Q: The target is a BAG domain-containing protein from Perkinsus, possibly just one domain of it.

Target sequence: MSALSQETCGALEELDRQLADIEAEVRQVEGELDSGCLTPERAQHVLAQVEARLDKLQFRGIDEIETGNLHSGKETAKYARKELVRRAEQLSQKIESIFRHLHAAA

Starting nanobody, numbered sequentially along the chain: EVQLVESGGGLVQPGGSLRLSCAASDYTISISSMGWYRQAPGKGREFVAAITRRGTTNYADSVKGRFTISRDNSKNTVYLQMNSLRAEDTAVYYCAALGSPSSDGFYWGQGTQVTVSS

Folding the sequences together gives this model.
């Protein structure tokens, strides 16, 4: 694997870890809301911070990964980036859904 | 069809200011994060600024303190106020919106040219 391909794989793995951490935090907030262990006000605060981190990931992380110049692993990297984009958007929609629920319950 | 239309670019002297606008159609900006990118000749597209639907902002280090992103949901428009402009800010500026099914996940505008020159 070329040095460029190794850098790209490492960057994708780091973004995957960051996205997985955000996904897990959203699941934890959902569980704590469902169990009554987290107030709506605290949940809104936590989710705003999570949304900002996801936004940074979407605008600065995933889009910055260059796959077009890869010699080896190009299709795997392209697929991995596309899946990160899809997961990030799905998570963004989920966060907005939780916000709407919290607002409507008020 | 989603369209993002940038305006407000032009020629300005170093130290000057410009305000870019991005008007969206067939797209409701109040439910998404919006951003600005720029591309100088011979370079790749570079992140400039983003704003979440809740109003939290994020800036590239090179523009922090000089540029301000804002949104007006009633006009379905995003703004980039650019102050203290430098020659290195010369680029085509693109508005970006999340939620596209495309491979990069963004809807893109066609861009507006900003030229900083004495």
């Amino acid at each position: 694997m070329s040095a460029l391909s190794q850098e790209t794989c490492g960057a994708l793995e780091e973004l995957d870890r960051q996205l997985a951490d955000i996904e897990a935090e959203v699941r934890q907030v959902e569980g704590e809301l469902d169990s009554g262990c987290l107030t709506p006000e605290r949940a809104q605060h936590v989710l705003a911070q999570v949304e900002a981190r996801l936004d940074k990931l979407q605008f600065r992380g995933i889009d910055e990964i260059e796959t077009g110049n890869l010699h080896s692993g190009k299709e795997t990297a392209k697929y991995a980036r596309k899946e990160l984009v899809r997961r990030a958007e799905q998570l963004s929609q989920k966060i907005e859904s939780i916000f709407r629920h919290l607002h409507a319950a008020a | 069809e989603v369209q993002l239309v940038e305006s407000g670019g032009g020629l300005v002297q170093p130290g000057g200011s410009l305000r870019l606008s991005c008007a969206a159609s067939d797209y409701t900006i109040s439910i998404s994060s919006m951003g600005w990118y720029r591309q100088a000749p011979g370079k790749g597209r570079e992140f400039v600024a983003a704003i979440t639907r809740r109003g939290t902002t994020n800036y590239a280090d090179s523009v922090k303190g000089r540029f301000t992103i804002s949104r007006d949901n009633s006009k379905n428009t995003v703004y980039l106020q650019m102050n203290s402009l430098r020659a290195e800010d010369t680029a085509v500026y693109y508005c970006a919106a999340l939620g596209s099914p495309s491979s990069d996940g963004f809807y893109w505008g066609q861009g507006t040219q900003v030229t900083v020159s004495s």

A: All structures and binding changes here are computed predictions, and no measurement confirms them.

Q: The first round makes R53->Y in the nanobody's CDR2 and S103->A in CDR3. What happens?

A: The pair is predicted to weaken binding greatly, so the starting design remains the baseline. R53 forms salt bridges with the target's E51 and E96 and a hydrogen bond to its S92, while S103 only grazes target R81 and V85. The variant has no reliable pose. Losing a positive charge beside two glutamates is a plausible cause, though the replacements are not tested separately.

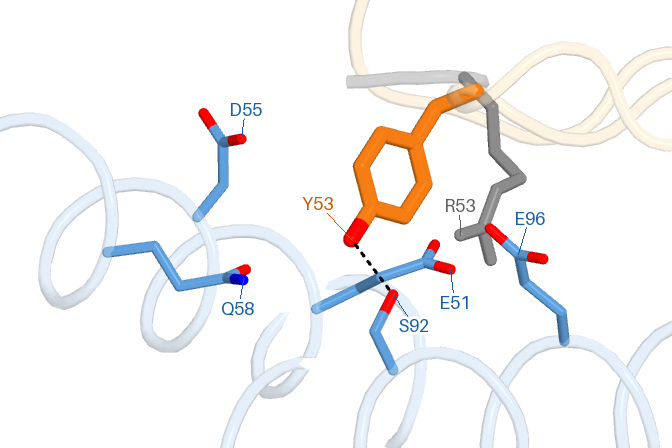
R53->Y near target E51, S92 and E96, with the old side chain gray, the new one orange and target residues blue. Dashes in these pictures mark polar contacts in a single prediction; the text goes by what most predictions agree on, which may be fewer bonds.

Q: What about T52->N in CDR2 together with S103->D?

A: These are predicted to strengthen binding, and they enter the baseline. T52 simply rests against the target's D55, whereas the amide of N52 also hydrogen-bonds to it. D103 turns a glancing contact into a salt bridge with target K82. Both suit their partners chemically, and either could account for the gain.

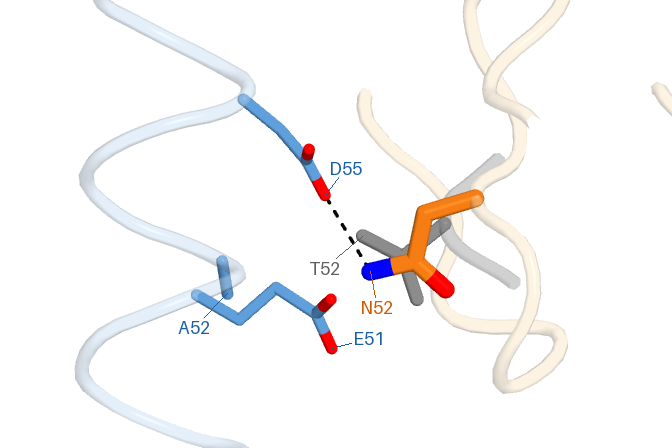
T52->N with target E51, A52 and D55.

Q: How does S33->D in CDR1 fare?

A: It is predicted to weaken binding sharply and is dropped. S33 lies against the target's F59, near its D55, and with aspartate there the complex cannot be modelled with confidence. A carboxylate is probably unwelcome between an aromatic ring and another acid.

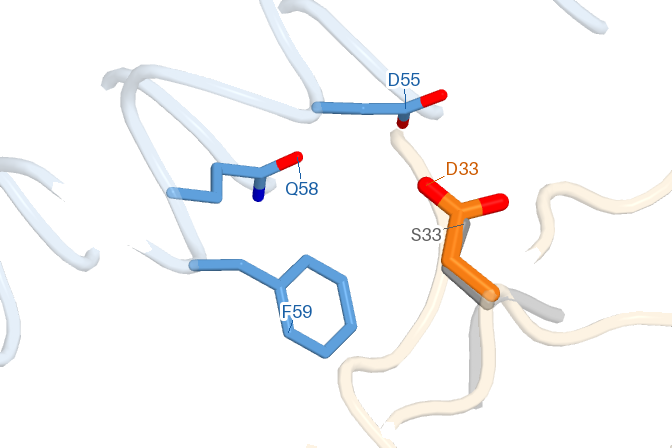
S33->D laid onto the earlier pose, with target D55, Q58 and F59.

Q: And T56->S in CDR2?

A: Predicted binding is essentially unchanged, so the baseline keeps T56. Threonine and serine both just brush the target's A52, which suggests the methyl group contributes little. The nanobody's R53 regains a salt bridge to target E51 that the baseline lacks, without a clear benefit.

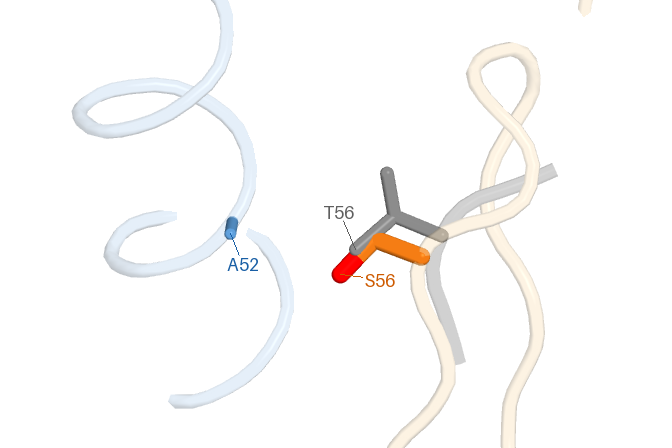
T56->S beside target A52.

Q: What does T28->D do in CDR1?

A: This replacement is predicted to strengthen binding and is carried forward. Neither threonine nor aspartate holds a lasting contact with the target, so the contacts do not explain the gain.

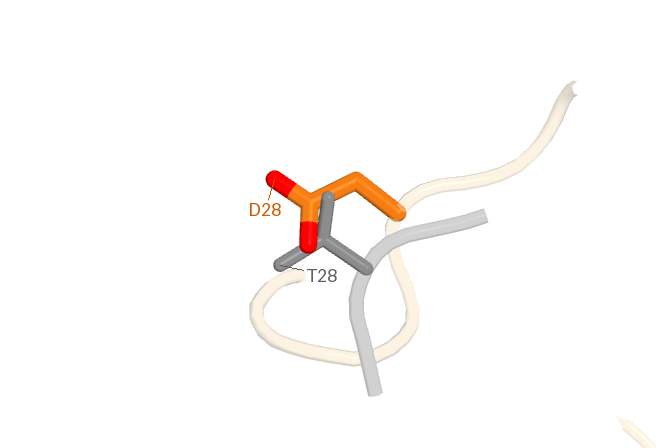
T28->D, with no target residue close enough to draw.

Q: Next is N58->L in CDR2. What is the result?

A: A large loss: it is predicted to weaken binding and is not kept. N58 leans on the target's K56 and hydrogen-bonds to its R60. Leucine cannot make that bond and sits against target F59 and R60 instead, with the nanobody docked differently. The loss may reflect that altered pose more than the single bond.

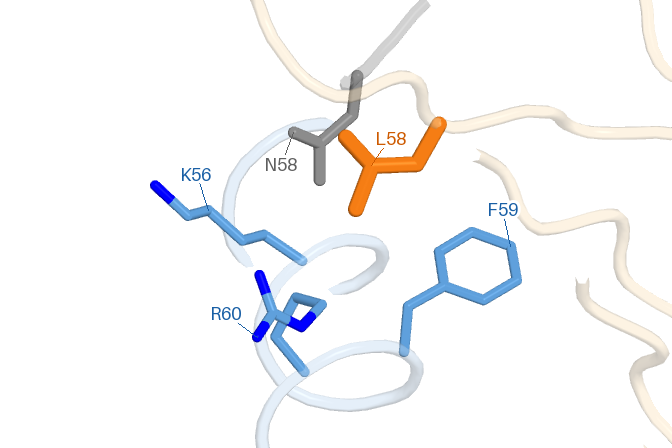
N58->L with target K56, F59 and R60.

Q: What comes of S100->A in CDR3?

A: Small as it is, the change is predicted to weaken binding severely, and S100 stays. The serine has no stable target contact, yet the alanine variant finds no dependable pose. The hydroxyl might help shape the loop, but the contacts offer no explanation.

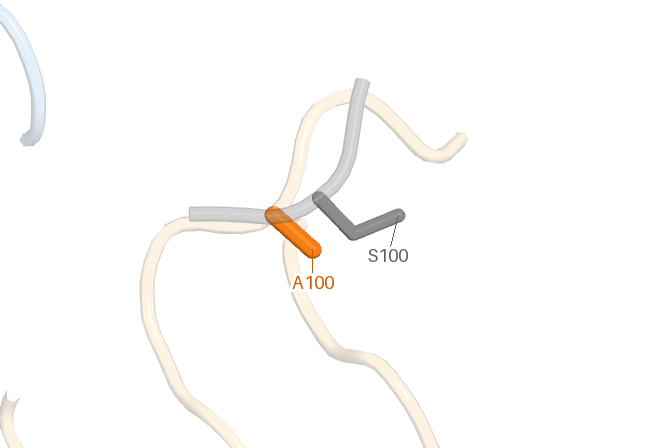
S100->A laid onto the earlier pose, with no target residue in range.

Q: And L98->R, also in CDR3?

A: It is predicted to leave binding about the same, and the baseline retains leucine. L98 lies against the target's Q58 and F59. Arginine's long side chain preserves both contacts and adds a salt bridge to target E89. Exposed ion pairs often yield little once the cost of shedding water is paid, which may apply here.

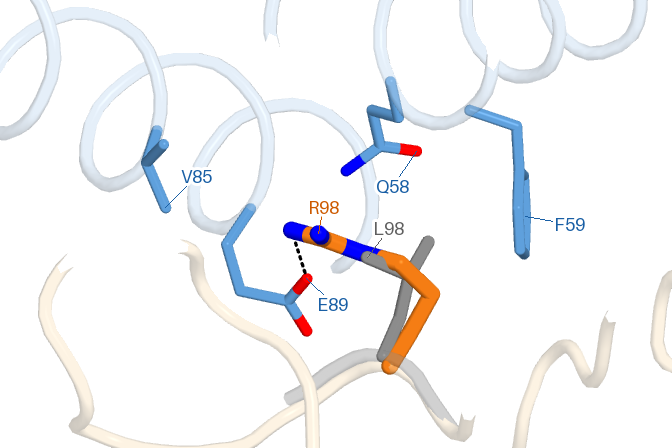
L98->R with target Q58, F59, V85 and E89.

Q: This round combines S33->T with F106->D in CDR3. How does it go?

A: The combination is predicted to weaken binding substantially and is discarded. Both original residues touch the target's F59, and F106 also meets its D63. No trustworthy pose emerges afterwards. Aspartate removes an aromatic partner for F59 and puts an acid near D63, while threonine may crowd position 33. Either could be responsible.

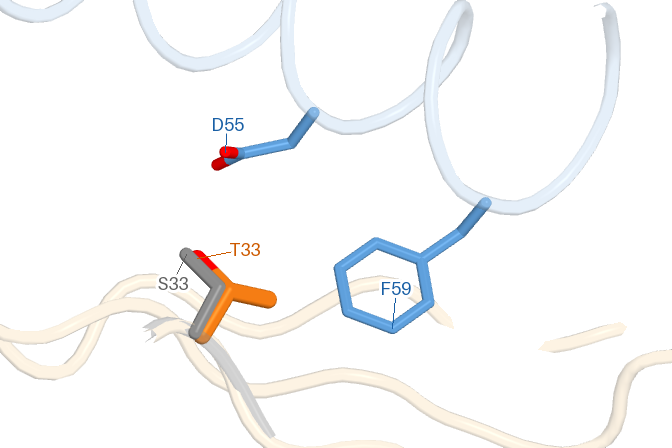
S33->T laid onto the earlier pose, with target D55 and F59.

Q: What about L98->H?

A: Histidine is predicted to weaken binding, so L98 stays. H98 hydrogen-bonds to the target's Q58 and touches its E89, but gives up leucine's contact with F59. Elsewhere, nanobody Y37 loses touch with target D63, and nanobody N58 loses its bond to target R60. Since arginine keeps the F59 contact and holds level, covering that ring seems more valuable than adding a polar bond.

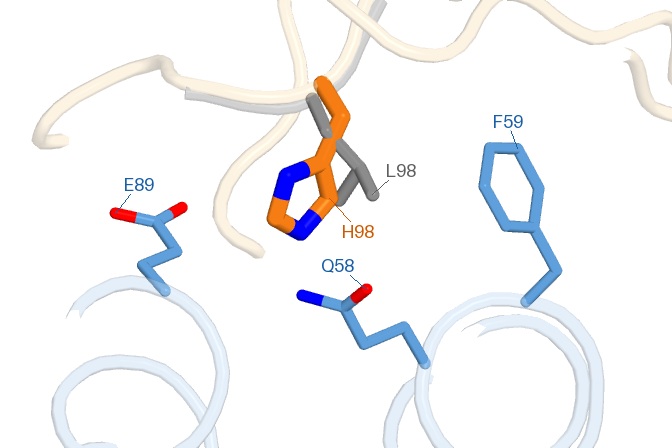
L98->H with target Q58, F59 and E89.

Q: What happens with N52->H, R53->H and R54->W, all in CDR2?

A: Together they are predicted to weaken binding heavily, and none is kept. In the baseline, N52 bonds to the target's D55, and R53 to its S92 and E96. R54 bridges target E51 and E96 while lying against F99. The variant's placement is uncertain, probably because three largely neutral rings make a poor match for this acidic patch.

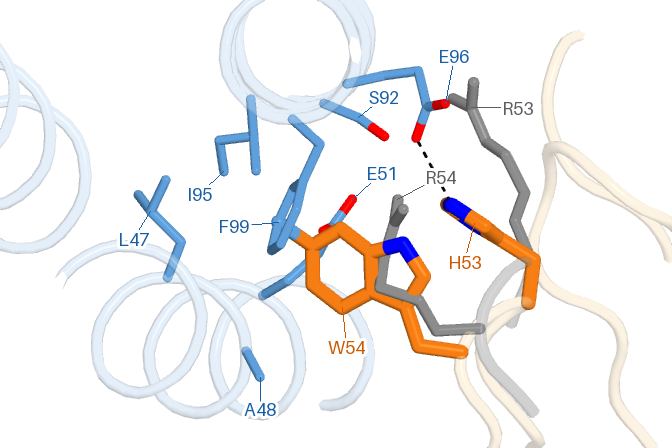
R54->W and R53->H with target E51, S92, E96 and F99.

Q: And M34->L in CDR1, combined with N58->L and D103->P?

A: This set is predicted to strengthen binding and becomes part of the baseline. L34, like methionine, only skims the target's F59. L58 gives up the hydrogen bond to target R60 but lies along both K56 and R60, whose long carbon stems can suit a leucine. P103 trades the salt bridge with target K82 for light contact with R81, K82 and V85, and may stiffen CDR3.

No single replacement can take the credit. N58->L alone gave a large predicted loss and a different pose, so its effect appears to depend on the accompanying changes.

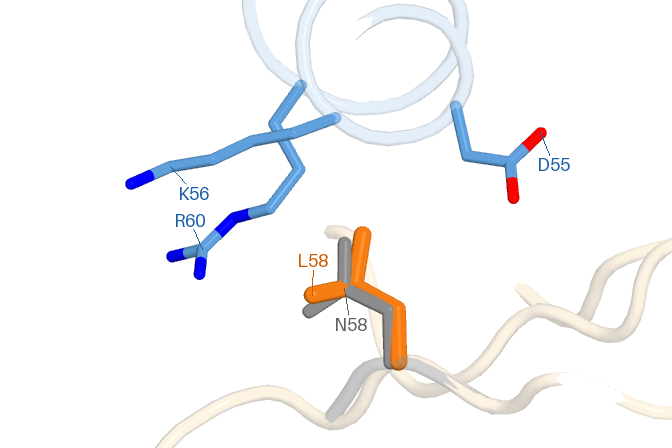
N58->L with target D55, K56 and R60.

Q: How do L34->I and N52->K fare?

A: They are predicted to weaken binding markedly, leaving the baseline as it is. L34 has only faint contact with the target's F59, while N52 hydrogen-bonds to its D55. The variant has no convincing pose. Lysine's charge suits aspartate in principle, but it may be too long here, or the branched isoleucine may disturb the nanobody's own packing.

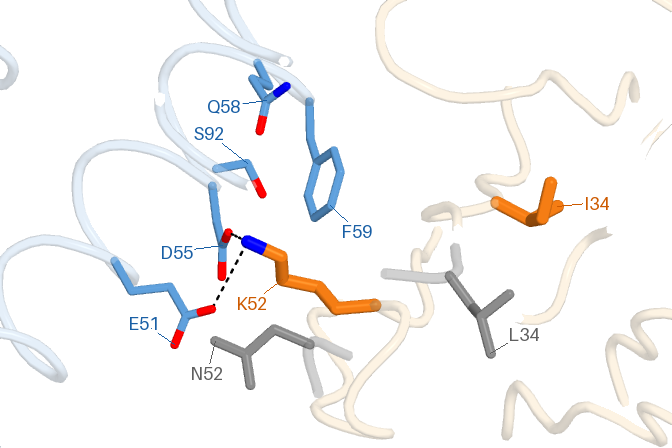
N52->K and L34->I with target E51, D55 and F59.

Q: What of R53->N, L98->D and P103->A?

A: The three are predicted to weaken binding greatly and are set aside. R53 supplies a salt bridge to the target's E96, L98 covers its Q58 and F59, and P103 just reaches the region around its K82. The new complex cannot be placed reliably. Removing a positive charge and setting an acid beside F59 are both likely liabilities.

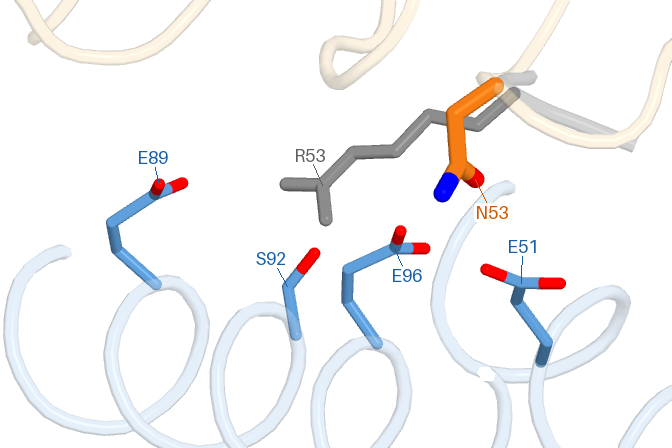
R53->N laid onto the earlier pose, with target E51, S92 and E96.

Q: Next come N52->Y, R53->N and F106->N. What is the prediction?

A: The set is predicted to weaken binding by a wide margin and is not adopted. It alters the residues holding the target's D55, its E96, and its F59 and D63, respectively, and no clear pose remains. Added bulk at 52, lost charge at 53 and a lost ring at 106 could each contribute.

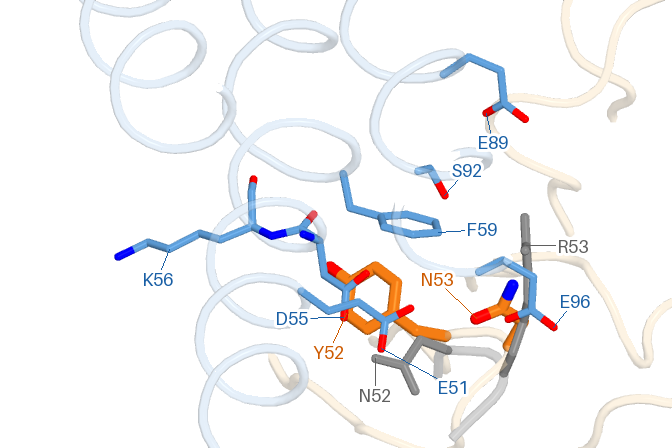
N52->Y and R53->N laid onto the earlier pose, with target E51, D55 and E96.

Q: And L34->R with R53->L and R54->F?

A: These are predicted to weaken binding drastically, so the baseline stands. The modelled docking becomes unreliable. Leucine and phenylalanine cannot reproduce the arginines' salt bridges to the target's E51 and E96, even if phenylalanine might suit its F99. Position 34, which hardly reaches target F59, usually points into a nanobody's core, where arginine would be costly.

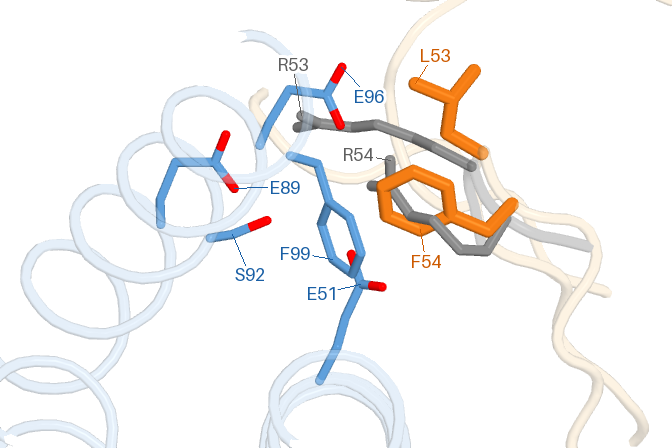
R54->F and R53->L laid onto the earlier pose, with target E51, E96 and F99.

Q: What do L34->Y, D104->L and F106->Y do?

A: They are predicted to weaken binding strongly and are left out. D104 in CDR3 sits near the like-charged target D63, so removing its charge looks reasonable, yet the variant has no credible pose. Tyrosine may be too large at 34, or its hydroxyl may fit poorly where F106 meets target F59 and D63. The effect of D104->L alone remains unknown.

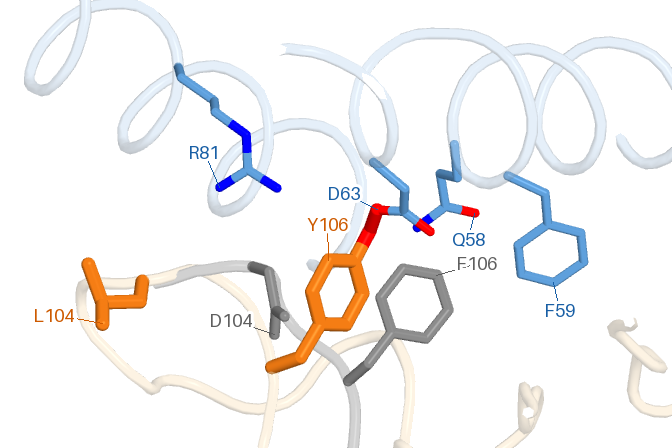
F106->Y and D104->L with target Q58, F59, D63 and R81.

Q: What about R53->H by itself?

A: On its own it is predicted to weaken binding sharply, and R53 stays. The salt bridge to the target's E96 becomes a hydrogen bond, and nanobody N52 loses its close packing against target D55. Histidine is shorter and mostly uncharged, so arginine's reach and charge appear to matter. That fits every other round that replaces R53.

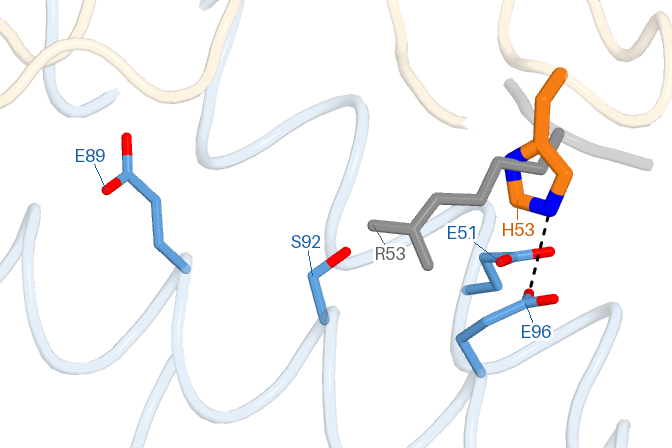
R53->H with target E51, E89, S92 and E96.

Q: And G35->Y in CDR1?

A: This replacement is predicted to weaken binding severely and is not retained. G35 lies just within reach of the target's F59, and with tyrosine the pose becomes indeterminate. Having no side chain, glycine probably leaves room for F59 that tyrosine would fill.

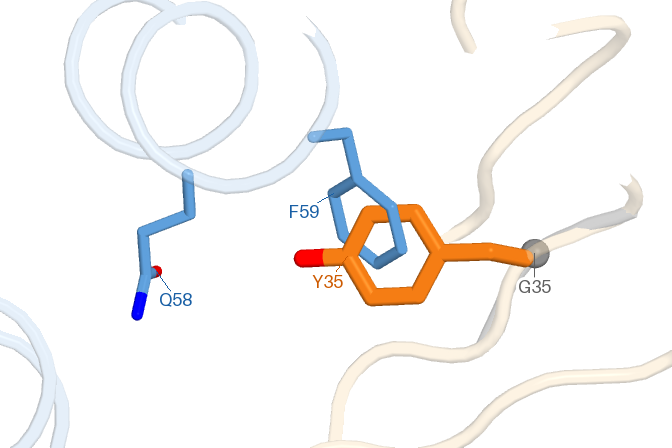
G35->Y laid onto the earlier pose, with target Q58 and F59.

Q: Which design is best overall?

A: The baseline from round twelve, carrying T28->D, M34->L, T52->N, N58->L and S103->P relative to the start. It is predicted to bind far more strongly than the starting nanobody, with a confidently modelled interface.

Final sequence: EVQLVESGGGLVQPGGSLRLSCAASDYDISISSLGWYRQAPGKGREFVAAINRRGTTLYADSVKGRFTISRDNSKNTVYLQMNSLRAEDTAVYYCAALGSPSPDGFYWGQGTQVTVSS

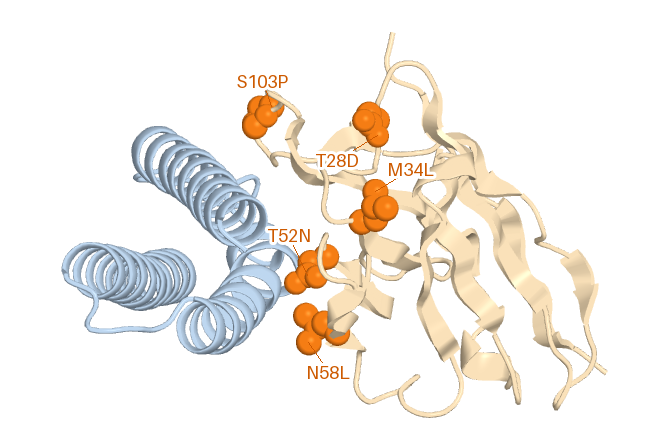
The whole final complex, with the target pale blue, the nanobody pale orange and side chains that differ from the start as orange spheres.

Q: What does this target want from a binder?

A: The predictions favor a snug, largely nonpolar pocket around F59 on the target's helical face. The nanobody builds it from S33, A50, L98, F106 and the framework residues Y37 and F47, with Y37 also hydrogen-bonding to the F59 backbone. Positions 33 and 35 seem best kept small and uncharged, 98 able to cover the ring, and 106 a phenylalanine.

They also favor long, positive side chains at nanobody positions 53 and 54, facing the target's acidic E51 and E96. A compact hydrogen-bond donor at 52 suits target D55, and framework R45 pairs with target D63. Leucine at 58 fits along target K56 and R60, but is favored only alongside L34 and P103. D28 and S100 are preferred for reasons the contacts leave open.

The predictions argue against acids or added bulk around the F59 pocket, neutral replacements for the CDR2 arginines, and trading contact with F59 for a peripheral polar bond.